The target is a type 12 methyltransferase from Propionibacteriaceae, possibly a single domain of it: MEQSLPEHPVSAQPVPDTKDWTWTIRMRCPDCGLAAGTLDVLEIADRLEAAAVEWVQILTQNPAADRRPEPRVWSPLEYGAHVRDLIELYDARLVLMLVENDPAFANWDQDETAIASDYLSLDPDQVAAEIAGFSQTLVARIRALEESQLERRGFRSDGAEFTVRSFLQYFLHDVIHHLWDVTGQTAEA

The starting design is a 67-residue minibinder: MKRRKGTPEEKAHARAEIALALERLKGAFARFDRAYNEKGNLKQAAFYAQLIHLHLIYLKHFLEVLQ

A model of the two together, with the target as the first chain:
Amino acid sequence: MEQSLPEHPVSAQPVPDTKDWTWTIRMRCPDCGLAAGTLDVLEIADRLEAAAVEWVQILTQNPAADRRPEPRVWSPLEYGAHVRDLIELYDARLVLMLVENDPAFANWDQDETAIASDYLSLDPDQVAAEIAGFSQTLVARIRALEESQLERRGFRSDGAEFTVRSFLQYFLHDVIHHLWDVTGQTAEA
Amino acid sequence: MKRRKGTPEEKAHARAEIALALERLKGAFARFDRAYNEKGNLKQAAFYAQLIHLHLIYLKHFLEVLQ
């Protein structure tokens, strides 16, 4: 998981360092409750589609979407704009993994303070529309994947190795975890 | 190694991907411009520059499919 965003004020971190991405797909997340490593790609597509609907509702139906609940806790708008950018980035990385053999891509650490100041001036309705559009494209791409494509690989510059399958599991956790950041609601019933 | 010509279906898909890439490039350029010229936010501008770069790789790939 890329850790450029502010986390919930108190979080248990069972993983010892940032290069061990496998904990997010090997075990149930202790915060958001998602067991991403148990999901197949059609389940991932279904959950991304549902998460996008939730993001749209949060951003368009909450009159306080642009207000931080506390000075050090991001607003729904800030988390939503970050999720929008992650969906676009991860769709582009997925396409790279589908069209090139064993591609490499940069590990991206963003300055959360600088990002937050830019995001807070955005229009929540516009961000919601962008989440809906980007997620619709990515959901359709995931649903169109063939079994032979799921083992194609990608290499992040920090040494993380992904297959298309594990990349999508990792990505979904990032999106769902940020819903938990905003709502406090766990993914597991 | 022999290169295959794209099927009509593969070419139709490539044209759709090119259209998507162009739309995303327009958006990423606008966000870059806002981050860089309006906000002076170099880190955010660098992120959108990375997206622009990825979308150009994508555009180039699908153009080759049409040839």

The site is mostly helical. It combines the target's acidic D85, E88, D91 and E130 with a hydrophobic stretch at L89, A92, V95, L96 and V99, flanked by R84, R141 and the segment from W108 to S121. The binder meets it with two helices and their connecting loop.

All complexes here are modeled, so every binding outcome is a prediction, not a measurement. Each mutant is built on and compared with the baseline, the best design so far.

## Mutant 1

R24D is computed to be about neutral. In the binder's first helix, R24 forms a salt bridge with target D91 and rests against F134, but lies near the positive R141. Aspartate gives up those contacts and sits near the negative E88. New hydrogen bonds from binder K39 and Y48 to target S121 and D118 may compensate. The starting design is kept.

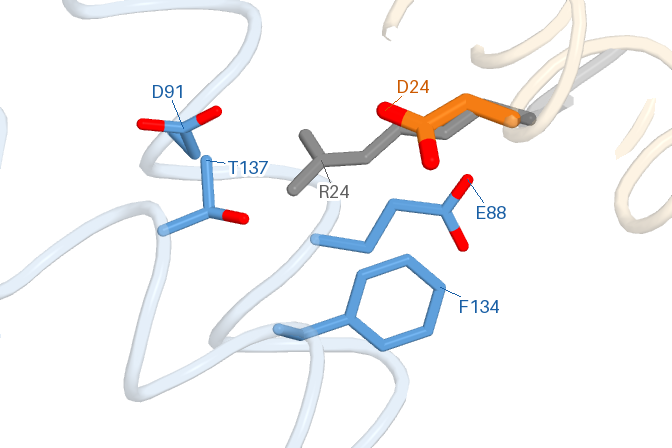
R24D near target E88, D91, F134 and T137, with the old side chain in gray, the new one in orange and target residues in blue. Only one of the repeated predictions is pictured each time, with dashes for its possible hydrogen bonds; some don't hold up in repeat predictions, and the text doesn't count them.

## Mutant 2

K43G, Q44G and L54I, all in the second helix, are together computed to be favorable. Binder K43 and Q44 lie against target D111 and D118, whereas the glycines only graze A114 and I115. I54 keeps the leucine's contact with target A92. The binder's loop residue N41 gains a hydrogen bond to target D118, so trimming the side chains may let the loop settle, though no edit can be credited alone. This becomes the baseline.

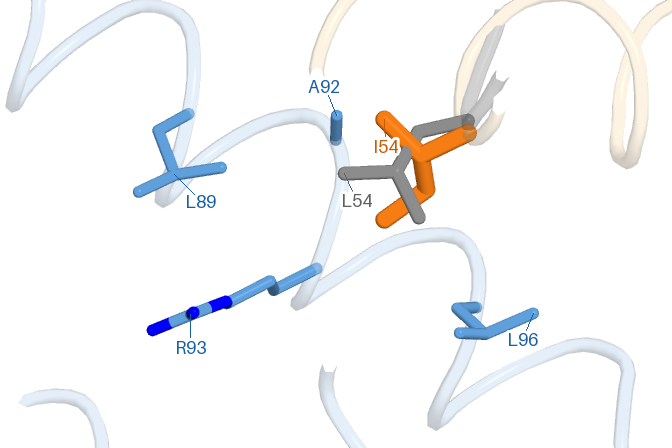
L54I beside target L89, A92, R93 and L96.

## Mutant 3

The combination E17R, R24E and G43N is computed to be strongly unfavorable. The model finds no reliable placement for the binder, so the new contacts are unknown. Binder E17 and R24 normally pair with target R141 and D91, and reversing their charges could turn attraction into repulsion. Since aspartate is tolerated at 24 in the starting design, that position is a doubtful sole cause.

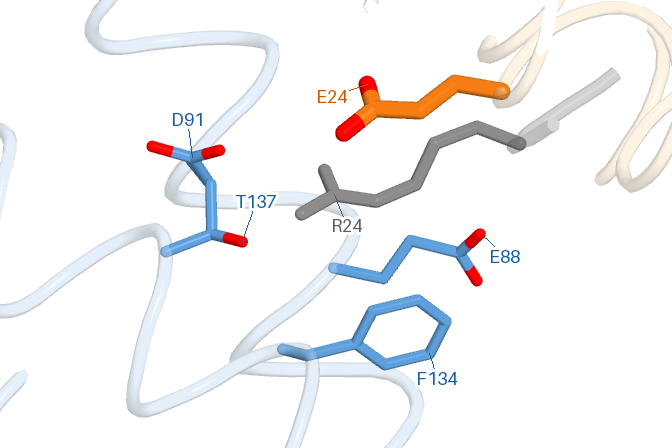
R24E with target E88, D91, F134 and T137.

## Mutant 4

L51K is computed to be very unfavorable. Binder L51 nestles against target E88 and L89. Lysine keeps those contacts and adds salt bridges to D85 and E88 and a hydrogen bond to the D85 backbone, while binder F47 loses touch with target L89. The added bonds probably fail to repay the cost of stripping water from a charge in a hydrophobic contact.

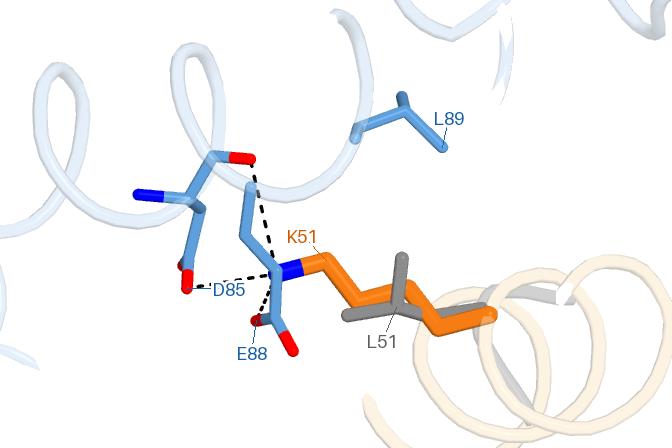
L51K among target D85, E88 and L89.

## Mutant 5

Together, E17Y, R31E and N41H are computed to be highly unfavorable. Y17 leans on target R141 but cannot form a salt bridge. Binder R31 bridges to target E88 and E130, while E31, now matching their charge, finds no lasting partner. H41 trades the loop's hydrogen bonds to target I115, S117 and D118 for a bond to the A116 backbone. The binder moves, and any of these losses could contribute.

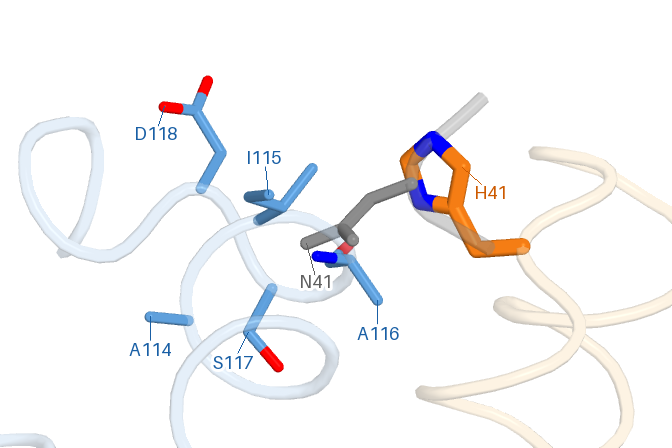
N41H alongside target residues A114 to D118.

## Mutant 6

On its own, R31I is computed to be strongly unfavorable. The salt bridges to target E88 and E130 disappear, and isoleucine merely brushes S117. The binder repositions, with its R34 and N41 losing hydrogen bonds to target S121 and S117. This suggests that the long, positive side chain at 31 anchors the first helix, despite the nearby target R84.

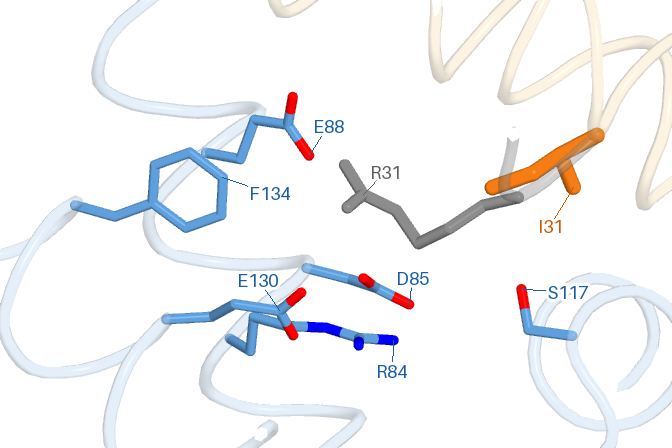
R31I with target R84, D85, E88, S117, E130 and F134.

## Mutant 7

Y48R, I54A and F62L are computed to make little net difference. Binder Y48 hydrogen-bonds to target R84 and D85. Arginine forms a salt bridge with D85 and bonds to S117, but brings positive charge near R84. A54 touches target A92 and L96, while L62 loses the phenylalanine's contact with V95. Gains and losses seem to cancel in a shifted complex, and the baseline stays.

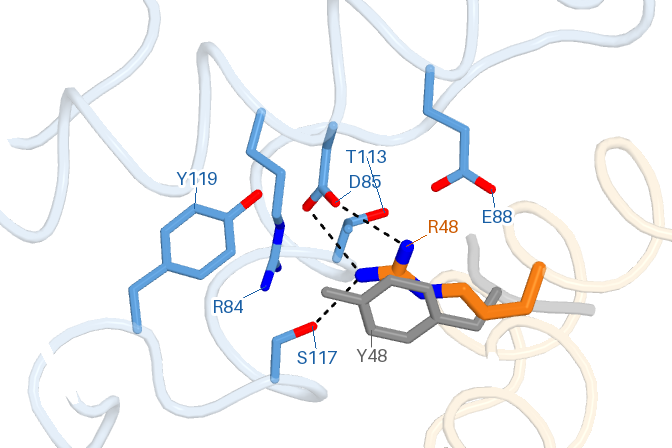
Y48R near target R84, D85, E88 and S117.

## Mutant 8

Y58N is computed to be favorable. Tyrosine, late in the second helix, lies against target A92 and V95. Asparagine keeps the V95 contact and hydrogen-bonds to the A92 backbone. Binder H55 now rests on target E88, and binder F62 reaches V99. The smaller side chain plausibly lets this end of the helix sit closer. N58 joins the baseline.

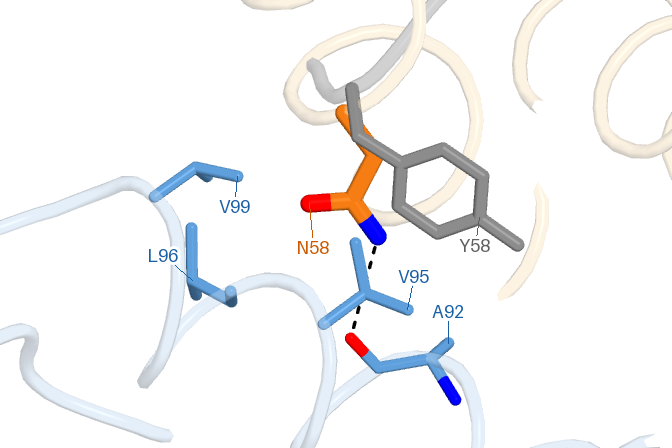
Y58N facing target A92, V95, L96 and V99.

## Mutant 9

With E17R, L20F and Q50L, the result is computed to be very unfavorable. No dependable complex emerges, so any explanation rests on the old contacts. Arginine at 17 would face target R141 with the same charge, and leucine cannot replace binder Q50's hydrogen bond to target R93. Binder L20 makes only glancing contact, and whether phenylalanine fits there is unclear.

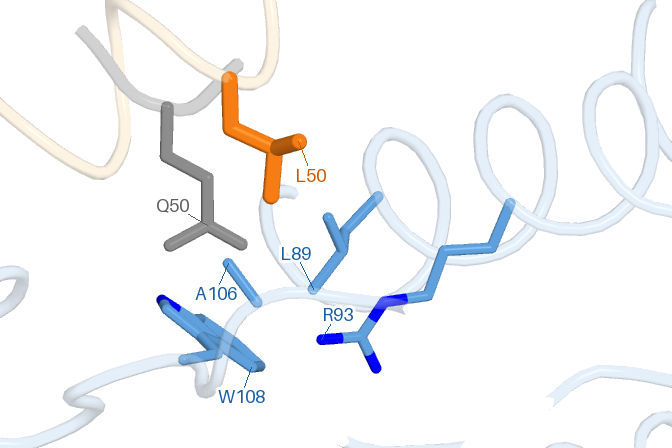
Q50L near target L89, R93, A106 and W108.

## Mutant 10

E17D, L20V and R31T are computed to be unfavorable as a set. D17 preserves the salt bridge to target R141, and V20 remains peripheral. Threonine cannot reach target E88 and E130, and binder F62 loses contact with target V99. Given mutant 6, the loss of R31 is the likeliest cause.

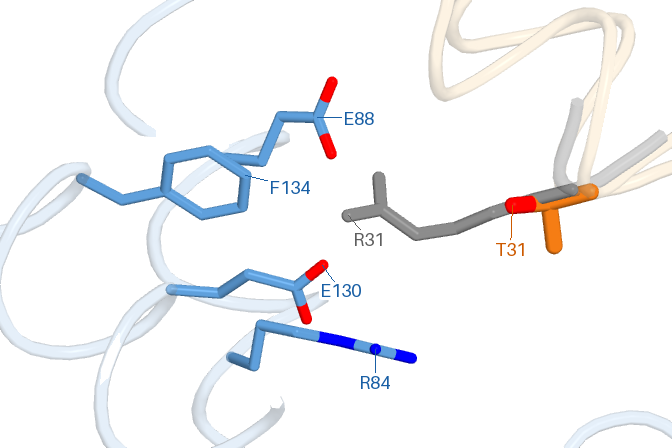
R31T with target R84, E88, E130 and F134.

## Mutant 11

The trio L20M, L51I and I57L is computed to be roughly neutral. M20 and L57 make fuller contact with target T137 and L96, respectively, while I51 retains the contacts with E88 and L89. Binder N41 loses its hydrogen bond to target D118, perhaps offsetting the gains. Position 51 appears to accept a similar aliphatic side chain, but none of these edits is carried forward.

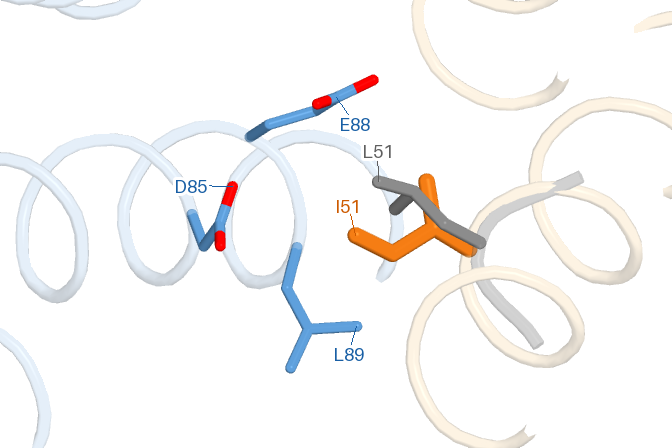
L51I among target D85, E88 and L89.

## Mutant 12

E17P, R24K and H55R are jointly computed to be highly unfavorable. Proline drops the salt bridge to target R141 and may distort the first helix. K24 stays positive yet misses target D91. R55 lies on target A92, abandoning the histidine's hydrogen bond to E88. The binder sits differently, and the effects cannot be separated.

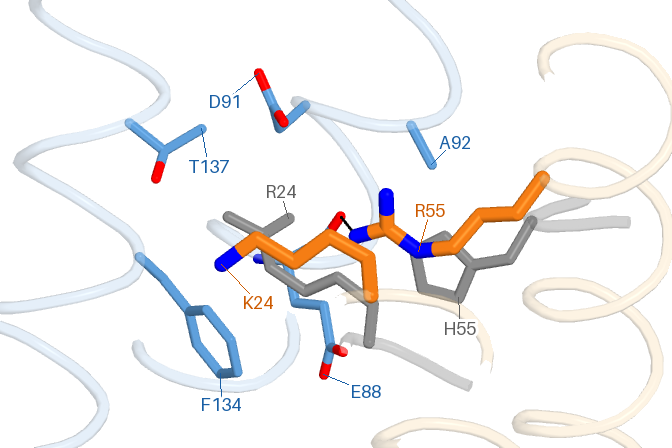
R24K and H55R near target E88, D91, A92, F134 and T137.

## Mutant 13

Combining H55R, N58V and F62I is computed to be strongly unfavorable. R55 exchanges the hydrogen bond to target E88 for a salt bridge to D91. V58 touches target V95 and L96, but its side chain cannot bond to the A92 backbone. I62 loses hold of target V95 and V99. The binder is displaced, and the new salt bridge seems a poor trade for this end of the helix's original fit.

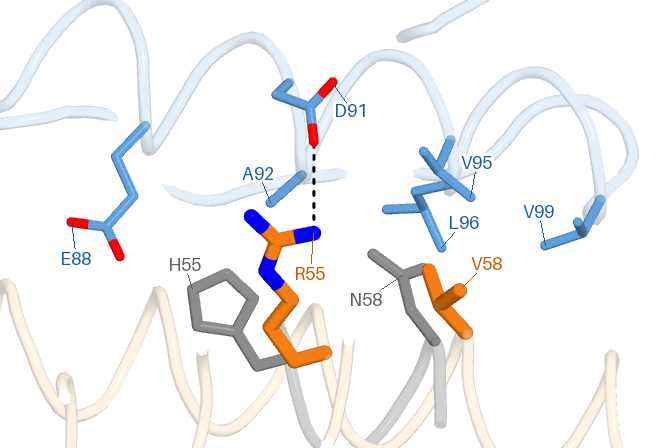
N58V and H55R with target E88, D91, A92, V95, L96 and V99.

## Mutant 14

G44R, H55Y and N58Y are computed to be unfavorable overall. R44 forms a salt bridge with target D85 but approaches the positive R84. Y55 still hydrogen-bonds to target E88, while Y58 forfeits the bond to the A92 backbone. Undoing mutant 8 may explain much of the decline, although the other edits could contribute.

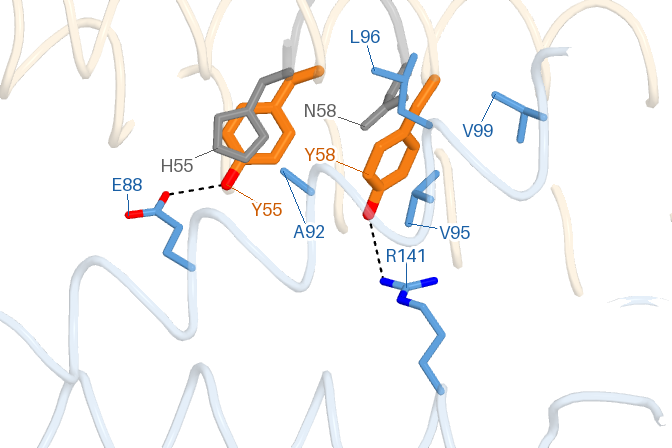
N58Y and H55Y near target E88, A92, V95, L96 and V99.

## Mutant 15

The set L20S, L51Y and F62I is computed to be very unfavorable. S20 and I62 make no persistent contact, so the phenylalanine's grip on target V95 and V99 is gone. Y51 keeps touching target E88 and L89 and bonds to the D85 backbone. As with lysine, extra polar contact at 51 accompanies a decline, possibly because the larger residue fits poorly, though here it is not isolated.

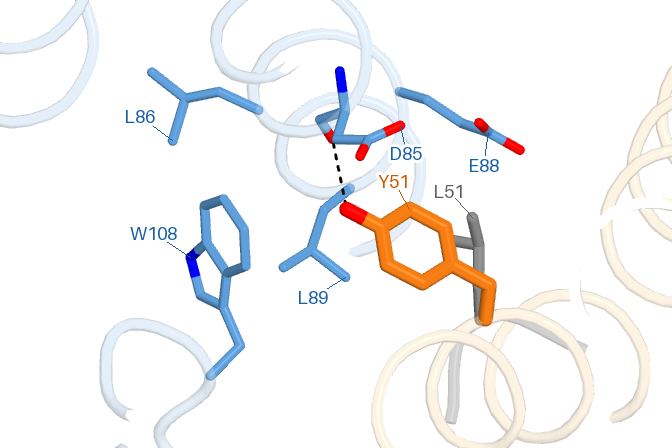
L51Y beside target D85, L86, E88, L89 and W108.

## Mutant 16

Taken together, E17L, L20I and F47W are computed to be unfavorable. L17 loses the salt bridge to target R141, and I20 only skims T137. W47 keeps the phenylalanine's contacts with target D85, L89, W108 and I115 and adds D111, while binder F62 slips off target V99. The larger ring does not appear to make up for the losses, but its own effect is unknown.

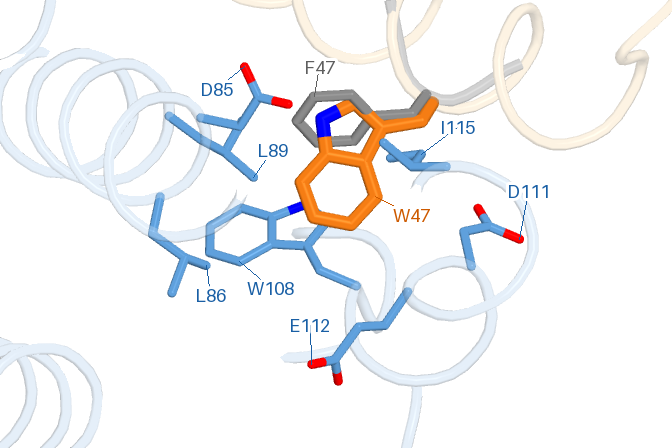
F47W among target D85, L89, W108, D111 and I115.

## Mutant 17

R24M, R34I and N41V are computed to be unfavorable in combination. M24 still lies against target E88 and F134 but has no charge to pair with D91. I34 loses the hydrogen bond to target S121. V41 touches target E112, I115 and A116 in place of the asparagine's bonds to A114, S117 and D118. Greasy contacts seem a weak substitute along this polar edge.

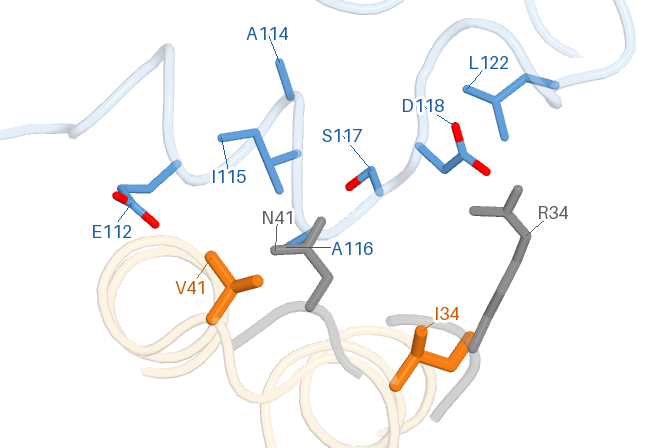
N41V and R34I with target E112, A114, I115, A116, S117 and D118.

## What the target wants

The best design is mutant 8, carrying K43G, Q44G, L54I and Y58N, and it is computed to be far more favorable than the start, with a confidently modeled interface: MKRRKGTPEEKAHARAEIALALERLKGAFARFDRAYNEKGNLGGAAFYAQLIHIHLINLKHFLEVLQ

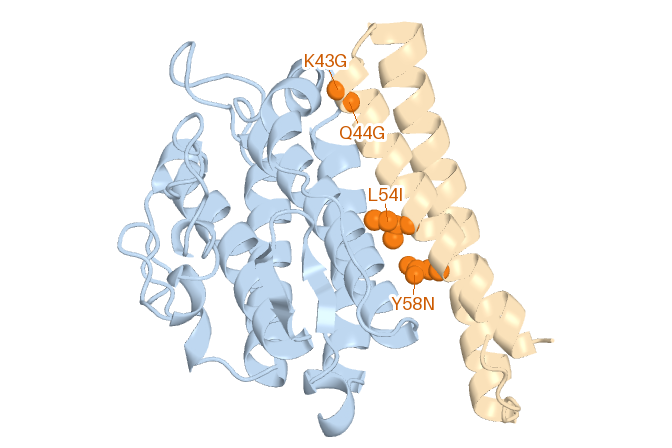
The final complex, with the target in pale blue, the binder in pale orange and side chains that differ from the start as orange spheres.

The single edits give the clearest advice. The predictions favor arginine at binder position 31 to reach target E88 and E130, an aliphatic residue at 51 against E88 and L89, and asparagine over tyrosine at 58 to bond with the A92 backbone.

Less certainly, because the evidence comes from combined edits, they favor an acid at binder position 17 facing target R141, a hydrogen-bonding residue at 55 for E88, and R34 and N41 along the target's A114 to S121 segment. Glycines at 43 and 44 with isoleucine at 54 help as a group. Binder F47 and F62 supply aromatic contact at either end of the second helix, although one mutant tolerates leucine at 62. Position 24 accepts aspartate in the starting design despite losing its salt bridge.

The predictions argue against removing the positive charge at 31, putting lysine at 51, and, more tentatively, making the polar edge hydrophobic. An added salt bridge is not enough to improve predicted binding here, and it appears to matter more that the side chain suits its surroundings.